The target was a cupin domain-containing protein from Actinomycetes, possibly a single domain of it.

Target sequence: MELTKTTNAEFRFGEFGPGYVMRGPLTDFGVVQLRPGDDASNHYHANIEETFVVIEGQATVWIDCQQSHDLNVGDIVRCDPGEMHYFVNNSDVVFRAVFVKAPYDPADGVQVPWTPGDPIPTDAISTAKGAAA

Starting nanobody, numbered sequentially along its chain: QVQLVETGGGLVQAGGSLRLSCVASGGITSFDAMGWFRQAPGKERDFVAGIDGGDSITYYQDSVKGRFTISRDNAKNTVYLQMNSLKPEDTAVYYCKAVRGPNMGSDDDDDVWGRGTLVTVSS

In silico complex, binder last:
């Protein structure tokens, strides 16, 4: 049995980014924190399903560089394998979400540079869907 | 022992671009994060950009946001720093860093540094 708190997260970049709190053997658990103006760069996982539970603040998630969703406390969003996701905190308050990755695979991340306003990377999206199939 | 080797430095005029590469001889997937630091003459080594190992989240020092892009290619065991719109103030030795731990800015014995590559931006 392992017990911890979301407040024990040590964020990768000091005051923002991912802070992993329970790693493996089957899942990877953490907290992501974004300050006003921070973003989480666009990426997908070939094998990982990643679920976010919003516990503080607001952010916008972009799925496959095309559809956006505004997230608020209590919202739960699951990104399937091959789905690109990009988060941005355009609000005036800190955003926090619990993330759960399954299965545990700390190397399963593929960066696809994109931000809102960029052309839709259709070939990269197709590649991501093929990798997950 | 993992070694980090930076390449791509050189002399460039203001407004120009350079792409730095950092190749990890033992692979990059064993690190929790990788990134770039720089040290100008007579100054302390400053953080420039970082990339998380798991979900590829990136972070940039404010002075380089919008001009520099960090990326990685796991198949080539390489982390890149694309530097656009270069200014004379960007002149420094650029160091690659890899960490096994929660915080990129920590000073841990398991952290690995490259030997650096010089970037000179002339006005």
């Amino acid at each position: 049995m392992e017990l911890t708190k979301t407040t024990n997260a040590e964020f990768r970049f000091g005051e923002f980014g991912p802070g992993y709190v329970m790693r493996g053997p089957l899942t990877d658990f953490g907290v992501v924190q974004l300050r006003p103006g921070d973003d989480a760069s666009n990426h997908y996982h070939a094998n990982i399903e990643e679920t976010f539970v919003v516990i503080e603040g607001q952010a916008t998630v972009w799925i496959d560089c095309q559809q956006s969703h505004d997230l608020n406390v209590g919202d739960i969003v699951r990104c399937d394998p091959g789905e690109m996701h990009y988060f941005v905190n355009n609000s005036d308050v800190v955003f926090r979400a619990v993330f759960v990755k399954a299965p545990y695979d700390p190397a399963d991340g593929v960066q696809v540079p994109w931000t809102p306003g960029d052309p839709i990377p259709t070939d990269a999206i197709s590649t991501a869907k093929g990798a997950a199939a | 022992q993992v070694q980090l080797v930076e390449t791509g430095g050189g002399l460039v005029q203001a407004g120009g671009s350079l792409r730095l590469s950092c190749v990890a001889s033992g692979g990059i997937t064993s690190f929790d994060a990788m990134g770039w630091f720089r040290q100008a003459p007579g100054k302390e080594r400053d953080f420039v950009a970082g990339i998380d190992g798991g979900d590829s989240i990136t972070y940039y020092q404010d002075s380089v946001k919008g001009r520099f892009t960090i990326s990685r290619d796991n198949a080539k065991n390489t982390v890149y720093l694309q530097m656009n719109s270069l200014k004379p103030e960007d002149t420094a030795v650029y160091y690659c860093k890899a960490v096994r731990g929660p915080n990129m800015g920590s000073d841990d014995d398991d952290d690995v540094w490259g030997r650096g590559t010089l970037v000179t931006v002339s006005s």

All structures and binding outcomes described here were computed predictions, not measurements.

The first mutant carried G50I in CDR2, where the binder's Gly50 only grazed target Phe13. The prediction was that this edit would greatly improve binding. Ile50 lay against Phe13, as did binder Ile57, although binder Met104 lost contact with that ring. Binder Ile51 and Asp52 also gained packing against target Gln111 and Arg12, respectively. The isoleucine probably filled a gap beside the aromatic ring and buried nonpolar surface. This mutant became the incumbent, the best design so far and the base for further edits.

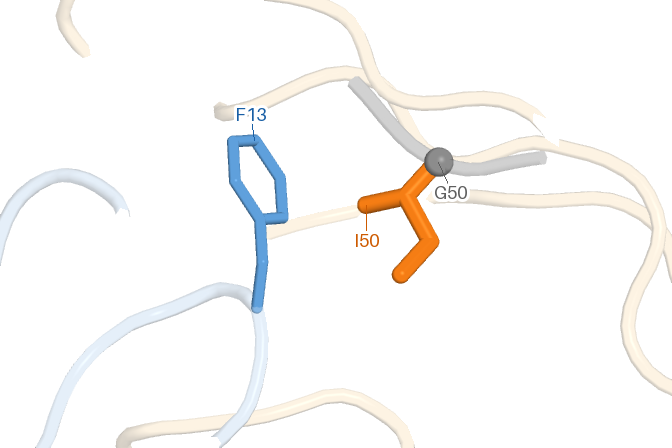
G50I beside target Phe13, with the old side chain in gray, the new one in orange and the target in blue. Throughout, dashed lines are the polar contacts of just the one model drawn; the text follows the consensus of the predictions, so the two can differ.

S56G removed a CDR2 side chain that hydrogen-bonded to the backbone of target Gly109 and rested against Gln111. Carrying it, the modelled complex appeared less stable than the incumbent. Gly56 merely brushed target Ser41 and Gln111, and binder Ile51 lost its packing against Gln111. This target strand seemed to need a side chain at binder position 56, and glycine may also have loosened the loop. Ser56 was retained.

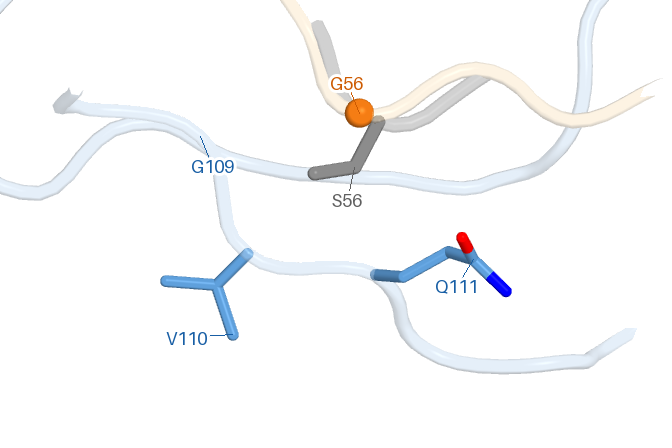
S56G with target Gly109, Val110 and Gln111.

A33S/I51L altered Ala33 in CDR1, which lightly touched target Arg12, and Ile51 in CDR2, which lay against target Gln111. The pair was a large predicted loss for binding and was discarded. The mutant could not be placed reliably on the target, so no contacts were available to explain the result or assign it to either edit.

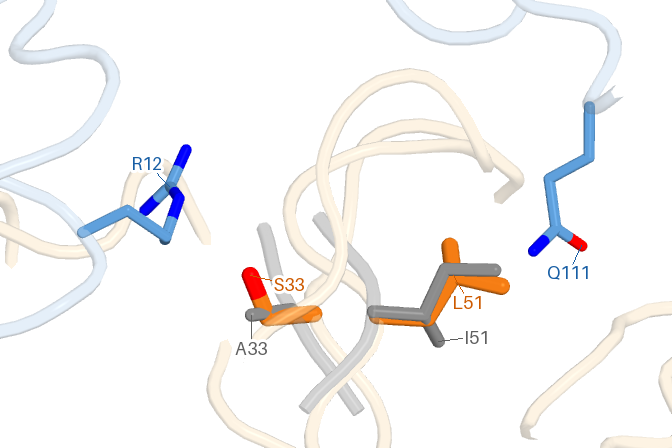
A33S/I51L laid onto the incumbent's pose, with target Arg12 and Gln111.

G53T/P102K/G105Y spanned two binder loops. In CDR2, Gly53 skimmed target Pro106 and Ala107. In CDR3, Pro102 contacted target Glu10 and hydrogen-bonded through its backbone to Arg12, while Gly105 had no steady partner. With these edits, binding was expected to improve. Thr53 settled against Ala107, Lys102 kept the proline's contacts, and Tyr105 covered target Phe13 and Gly14. Binder framework Arg72 also gained a hydrogen bond to the backbone of target Gly109. Added packing at the two former glycines was a plausible cause, although no edit was isolated. All three passed into the incumbent.

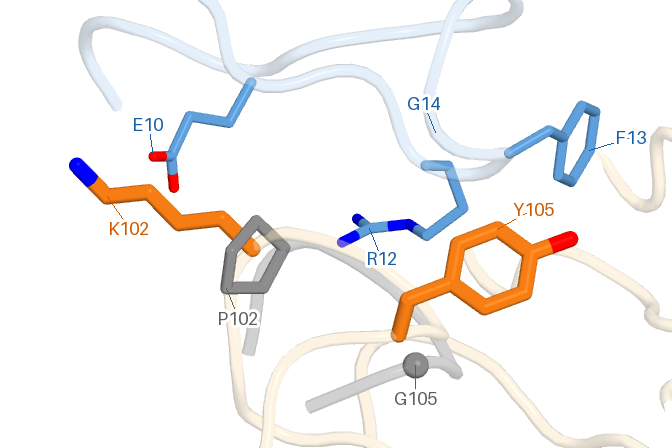
P102K and G105Y with target Glu10, Arg12, Phe13 and Gly14.

N103S shortened a CDR3 residue that leaned on target Arg12. The resulting complex appeared about as stable as the incumbent in the prediction. Ser103 exchanged that packing for a hydrogen bond to the backbone of target Phe11, so one modest contact may have compensated for the other. The incumbent kept Asn103.

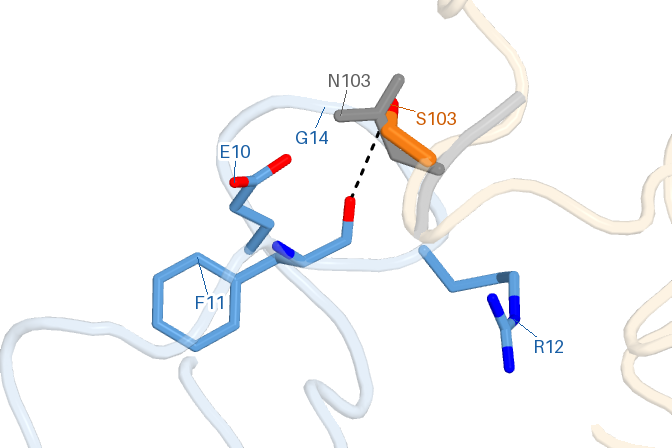
N103S with target Glu10, Phe11, Arg12 and Gly14.

T53L/Y105Q replaced the binder's contact residues for target Ala107 and for Phe13 and Gly14, respectively. The pair was computed to be roughly binding-neutral and was not adopted. Leu53 only grazed target Pro106 and Ala107, while Gln105 kept both of the tyrosine's partners, suggesting that this contact did not require an aromatic ring. Elsewhere, new packing by binder Asp52 and Asn103 may have offset the loss of binder Lys102's contacts and of a backbone hydrogen bond between binder Gly54 and target Gly109.

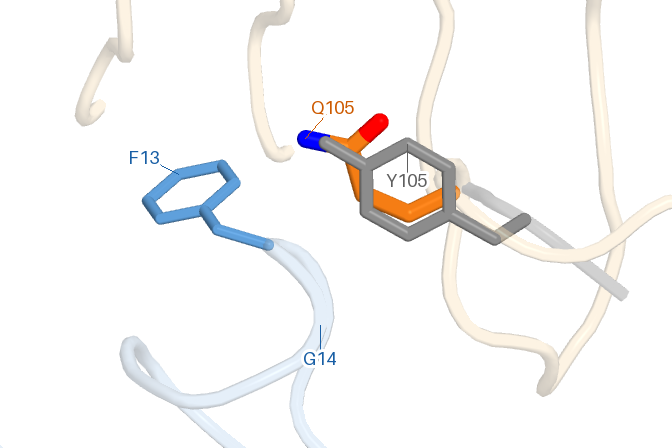
Y105Q with target Phe13 and Gly14.

D55G/Y59K/Y105D changed the charge at three binder positions. Asp55 had formed a salt bridge with target Lys101, hydrogen-bonded to His45 and touched His43, despite lying near the target's like-charged Glu50. Tyr59 had rested on target Phe13 and Phe16, and Tyr105 on Phe13 and Gly14. Were these edits made, binding would be severely compromised, according to the prediction. The binder adopted a different pose, with Gly55 making no steady contact and Lys59 pairing with target Asp39. Asp105 now engaged target His43, His45 and Lys101. One carboxylate thus took the place of another, suggesting that this site favored an acid, although the rearrangement did not make up for what was lost. The incumbent stood.

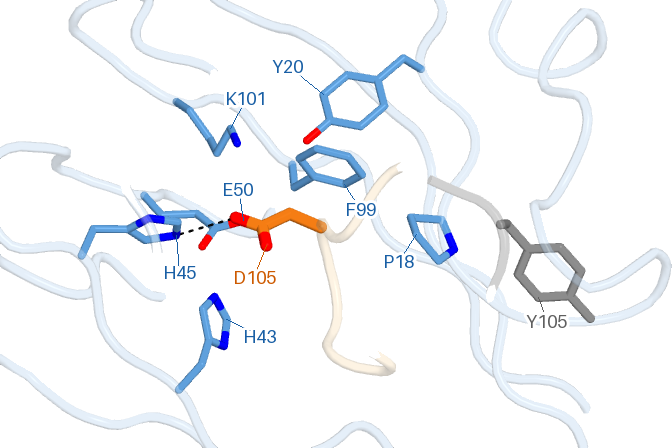
Y105D, with the incumbent laid onto the mutant's pose, near target Tyr20, His43, His45, Glu50 and Lys101.

A33Y enlarged the small CDR1 residue that now sat against target Arg12. With the tyrosine, the modelled complex appeared far less stable than the incumbent. Despite its size, Tyr33 hardly contacted Arg12, and binder Lys102 lost its backbone hydrogen bond to that arginine. The ring probably did not fit the space available and disturbed the neighboring CDR3. Ala33 was kept.

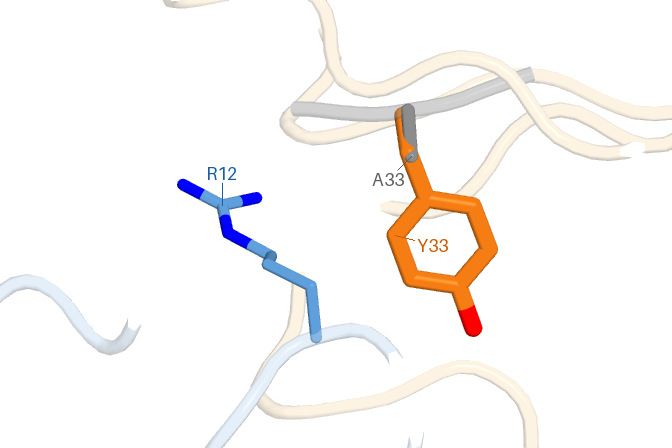
A33Y with target Arg12.

I51V/T53R/G101T altered binder Ile51, in marginal contact with target Gln111; Thr53, against target Ala107; and Gly101, whose backbone hydrogen-bonded to target Arg12. The combination was a large computed loss for binding and was dropped. No dependable pose emerged, leaving the cause unresolved. A branched residue might have strained CDR3 at Gly101, but either CDR2 edit could also have been responsible.

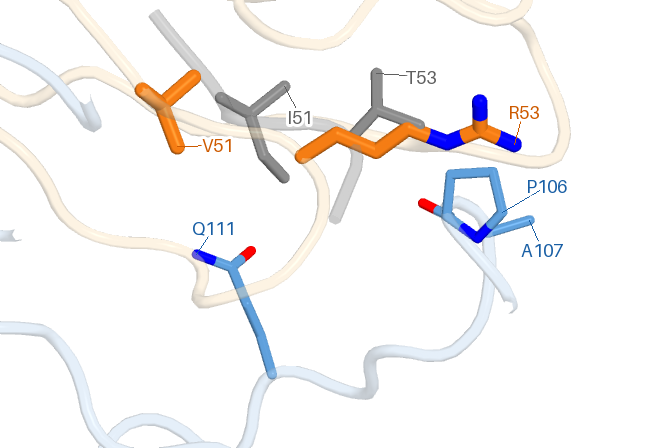
I51V and T53R with target Pro106, Ala107 and Gln111.

K102E reversed the charge of a CDR3 residue that touched target Glu10 and bonded through its backbone to Arg12. Binding was predicted to be essentially untouched by the edit. Glu102 preserved both contacts even beside the acidic Glu10, implying that the backbone mattered more here than the charge. Lys102 remained in the incumbent.

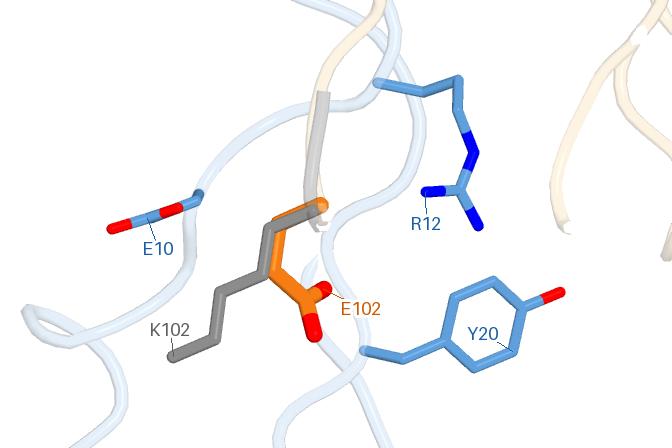
K102E with target Glu10, Arg12 and Tyr20.

S56T added a methyl group to the CDR2 serine that bonded to the backbone of target Gly109 and contacted Gln111. Carrying it, the computed complex appeared more stable than the incumbent. Thr56 lay along target Gly109, Val110 and Gln111. New hydrogen bonds joined the backbone of binder Asp55 to target His43, and binder Arg72 to the backbone of target Ala107. The order of glycine, serine and threonine suggested that fuller packing along this strand was beneficial. S56T was carried forward.

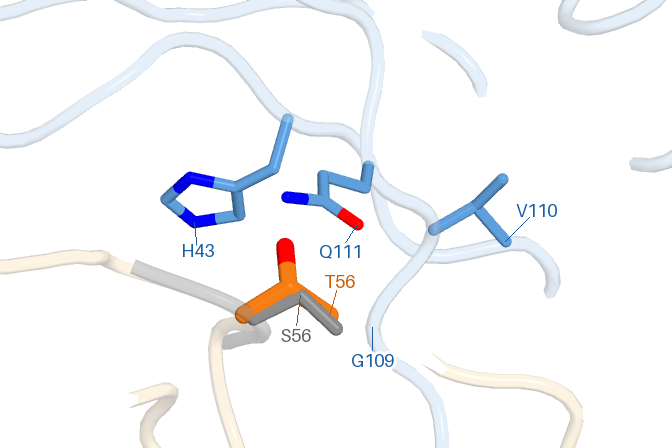
S56T with target His43, Gly109, Val110 and Gln111.

T53I/K102P replaced the binder threonine against target Ala107 and restored the original proline beside target Glu10 and Arg12. The pair was a predicted gain for binding. Pro102 kept the lysine's contacts, whereas Ile53 only skimmed target Pro106 and Ala107. Binder Asp52 and Ile57 gained packing against target Arg12 and Pro18, respectively, but binder Asp32 lost packing and Gly54 and Asp55 lost hydrogen bonds. These contacts did not clearly explain the gain. Proline may have stiffened CDR3, but the edits were not tested separately. Both entered the incumbent.

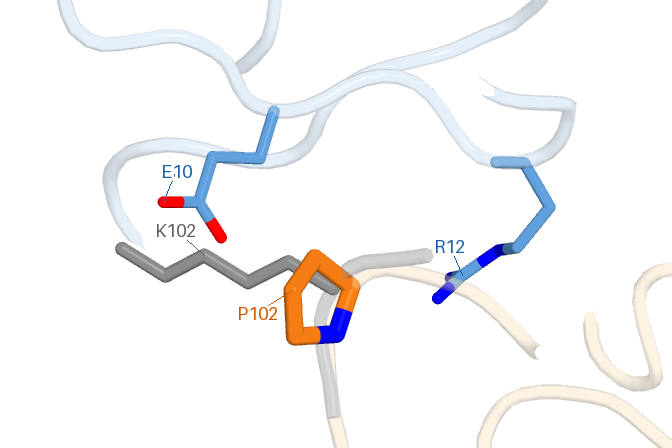
K102P with target Glu10 and Arg12.

D32Y replaced the CDR1 aspartate that formed a salt bridge with target Arg23. If made, the edit was expected to compromise binding. Tyr32 lay against target Arg12 instead, and binder Met104 gained a backbone hydrogen bond to that residue. However, Arg12 lost its packing with binder Asp52 and its bond to the backbone of binder Gly101. The new contacts apparently repaid neither these losses nor the missing charge pair, and Asp32 stayed.

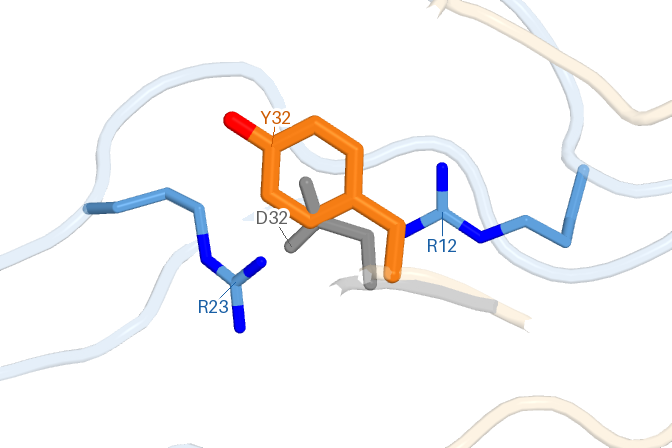
D32Y with target Arg12 and Arg23.

D55G/I57M/Y105F removed the binder acid that touched target His43 and paired with Lys101. It also replaced Ile57, nestled among target Phe13, Pro18, Ala40 and His43, and took the hydroxyl from Tyr105, beside target Phe13 and Gly14. The modelled complex appeared far less stable than the incumbent, which was retained. Gly55 offered only a backbone hydrogen bond to His43, Met57 traded His43 for target Gly17, and Phe105 touched Phe13 alone. Binder Gly54 and Thr56 also lost contacts with target Gly109 and Val110. Loss of the salt bridge was a likely contributor, since both mutants containing D55G fared poorly, but that edit was never tested alone.

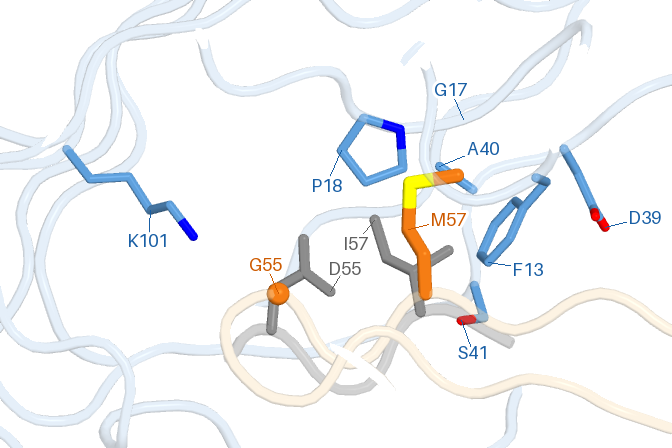
D55G and I57M with target Phe13, Gly17, Pro18, Ala40 and Lys101.

N103I/Y105W made CDR3 more hydrophobic where Asn103 met target Arg12 and Tyr105 met target Phe13 and Gly14. The pair was a large predicted loss for binding and was not kept. The pose changed, placing Ile103 against Phe13 and Trp105 against target His43, with a backbone hydrogen bond to target Tyr20. One or both side chains may have been too bulky or awkwardly shaped for the previous arrangement.

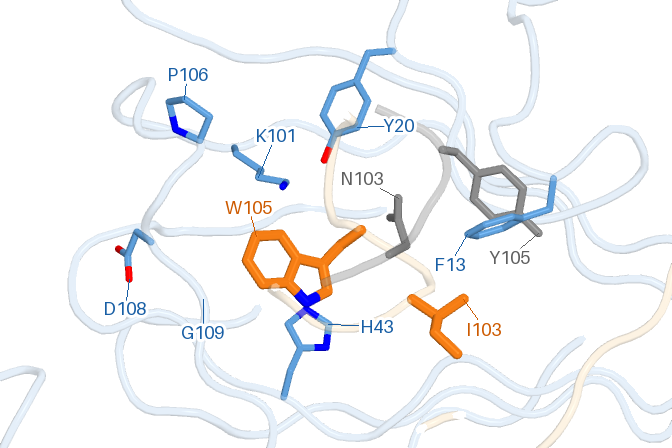
N103I/Y105W, with the incumbent laid onto the mutant's pose, near target Phe13, Tyr20, His43 and Lys101.

The best design overall was the incumbent established by T53I/K102P. It differed from the start by G50I/G53I/S56T/G105Y and was predicted to bind far better, with a confidently modelled interface.

Final sequence: QVQLVETGGGLVQAGGSLRLSCVASGGITSFDAMGWFRQAPGKERDFVAIIDIGDTITYYQDSVKGRFTISRDNAKNTVYLQMNSLKPEDTAVYYCKAVRGPNMYSDDDDDVWGRGTLVTVSS

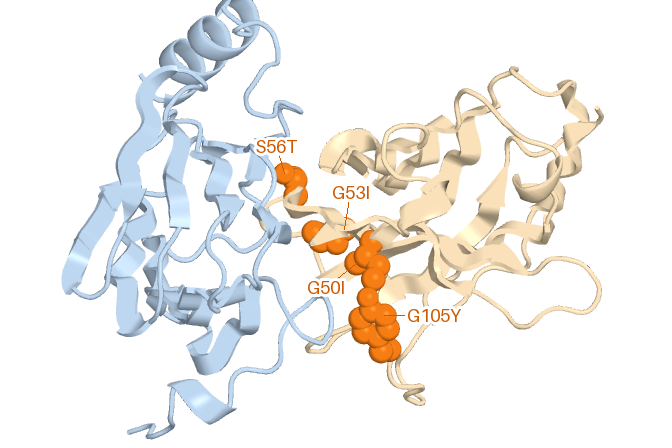
The whole final complex, with the target in pale blue, the binder in pale orange and side chains that differ from the start as orange spheres.

Overall, the predictions favored a binder that surrounded target Phe13 with nonpolar surface from Ile50, Ile57, Tyr59 and Tyr105, the clearest evidence being for Ile50. Along target Gly109 to Gln111, they favored a compact, branched threonine at binder position 56, supported by hydrogen bonds from Gly54 and the framework. The preferred designs kept binder Asp32, Asp52 and Asp55 opposite target Arg23, Arg12 and Lys101, respectively. They also held Arg12 with the backbone of binder residues 101 and 102, with a small Ala33 nearby. Binder positions 53 and 102 accepted several side chains, position 103 tolerated serine, and position 105 tolerated glutamine alongside T53L. The predictions disfavored tyrosine at binder positions 32 and 33 and glycine at 56. Combinations that removed Asp55, replaced Ile51 or paired Ile103 with Trp105 were also disfavored, although their individual edits remained unresolved.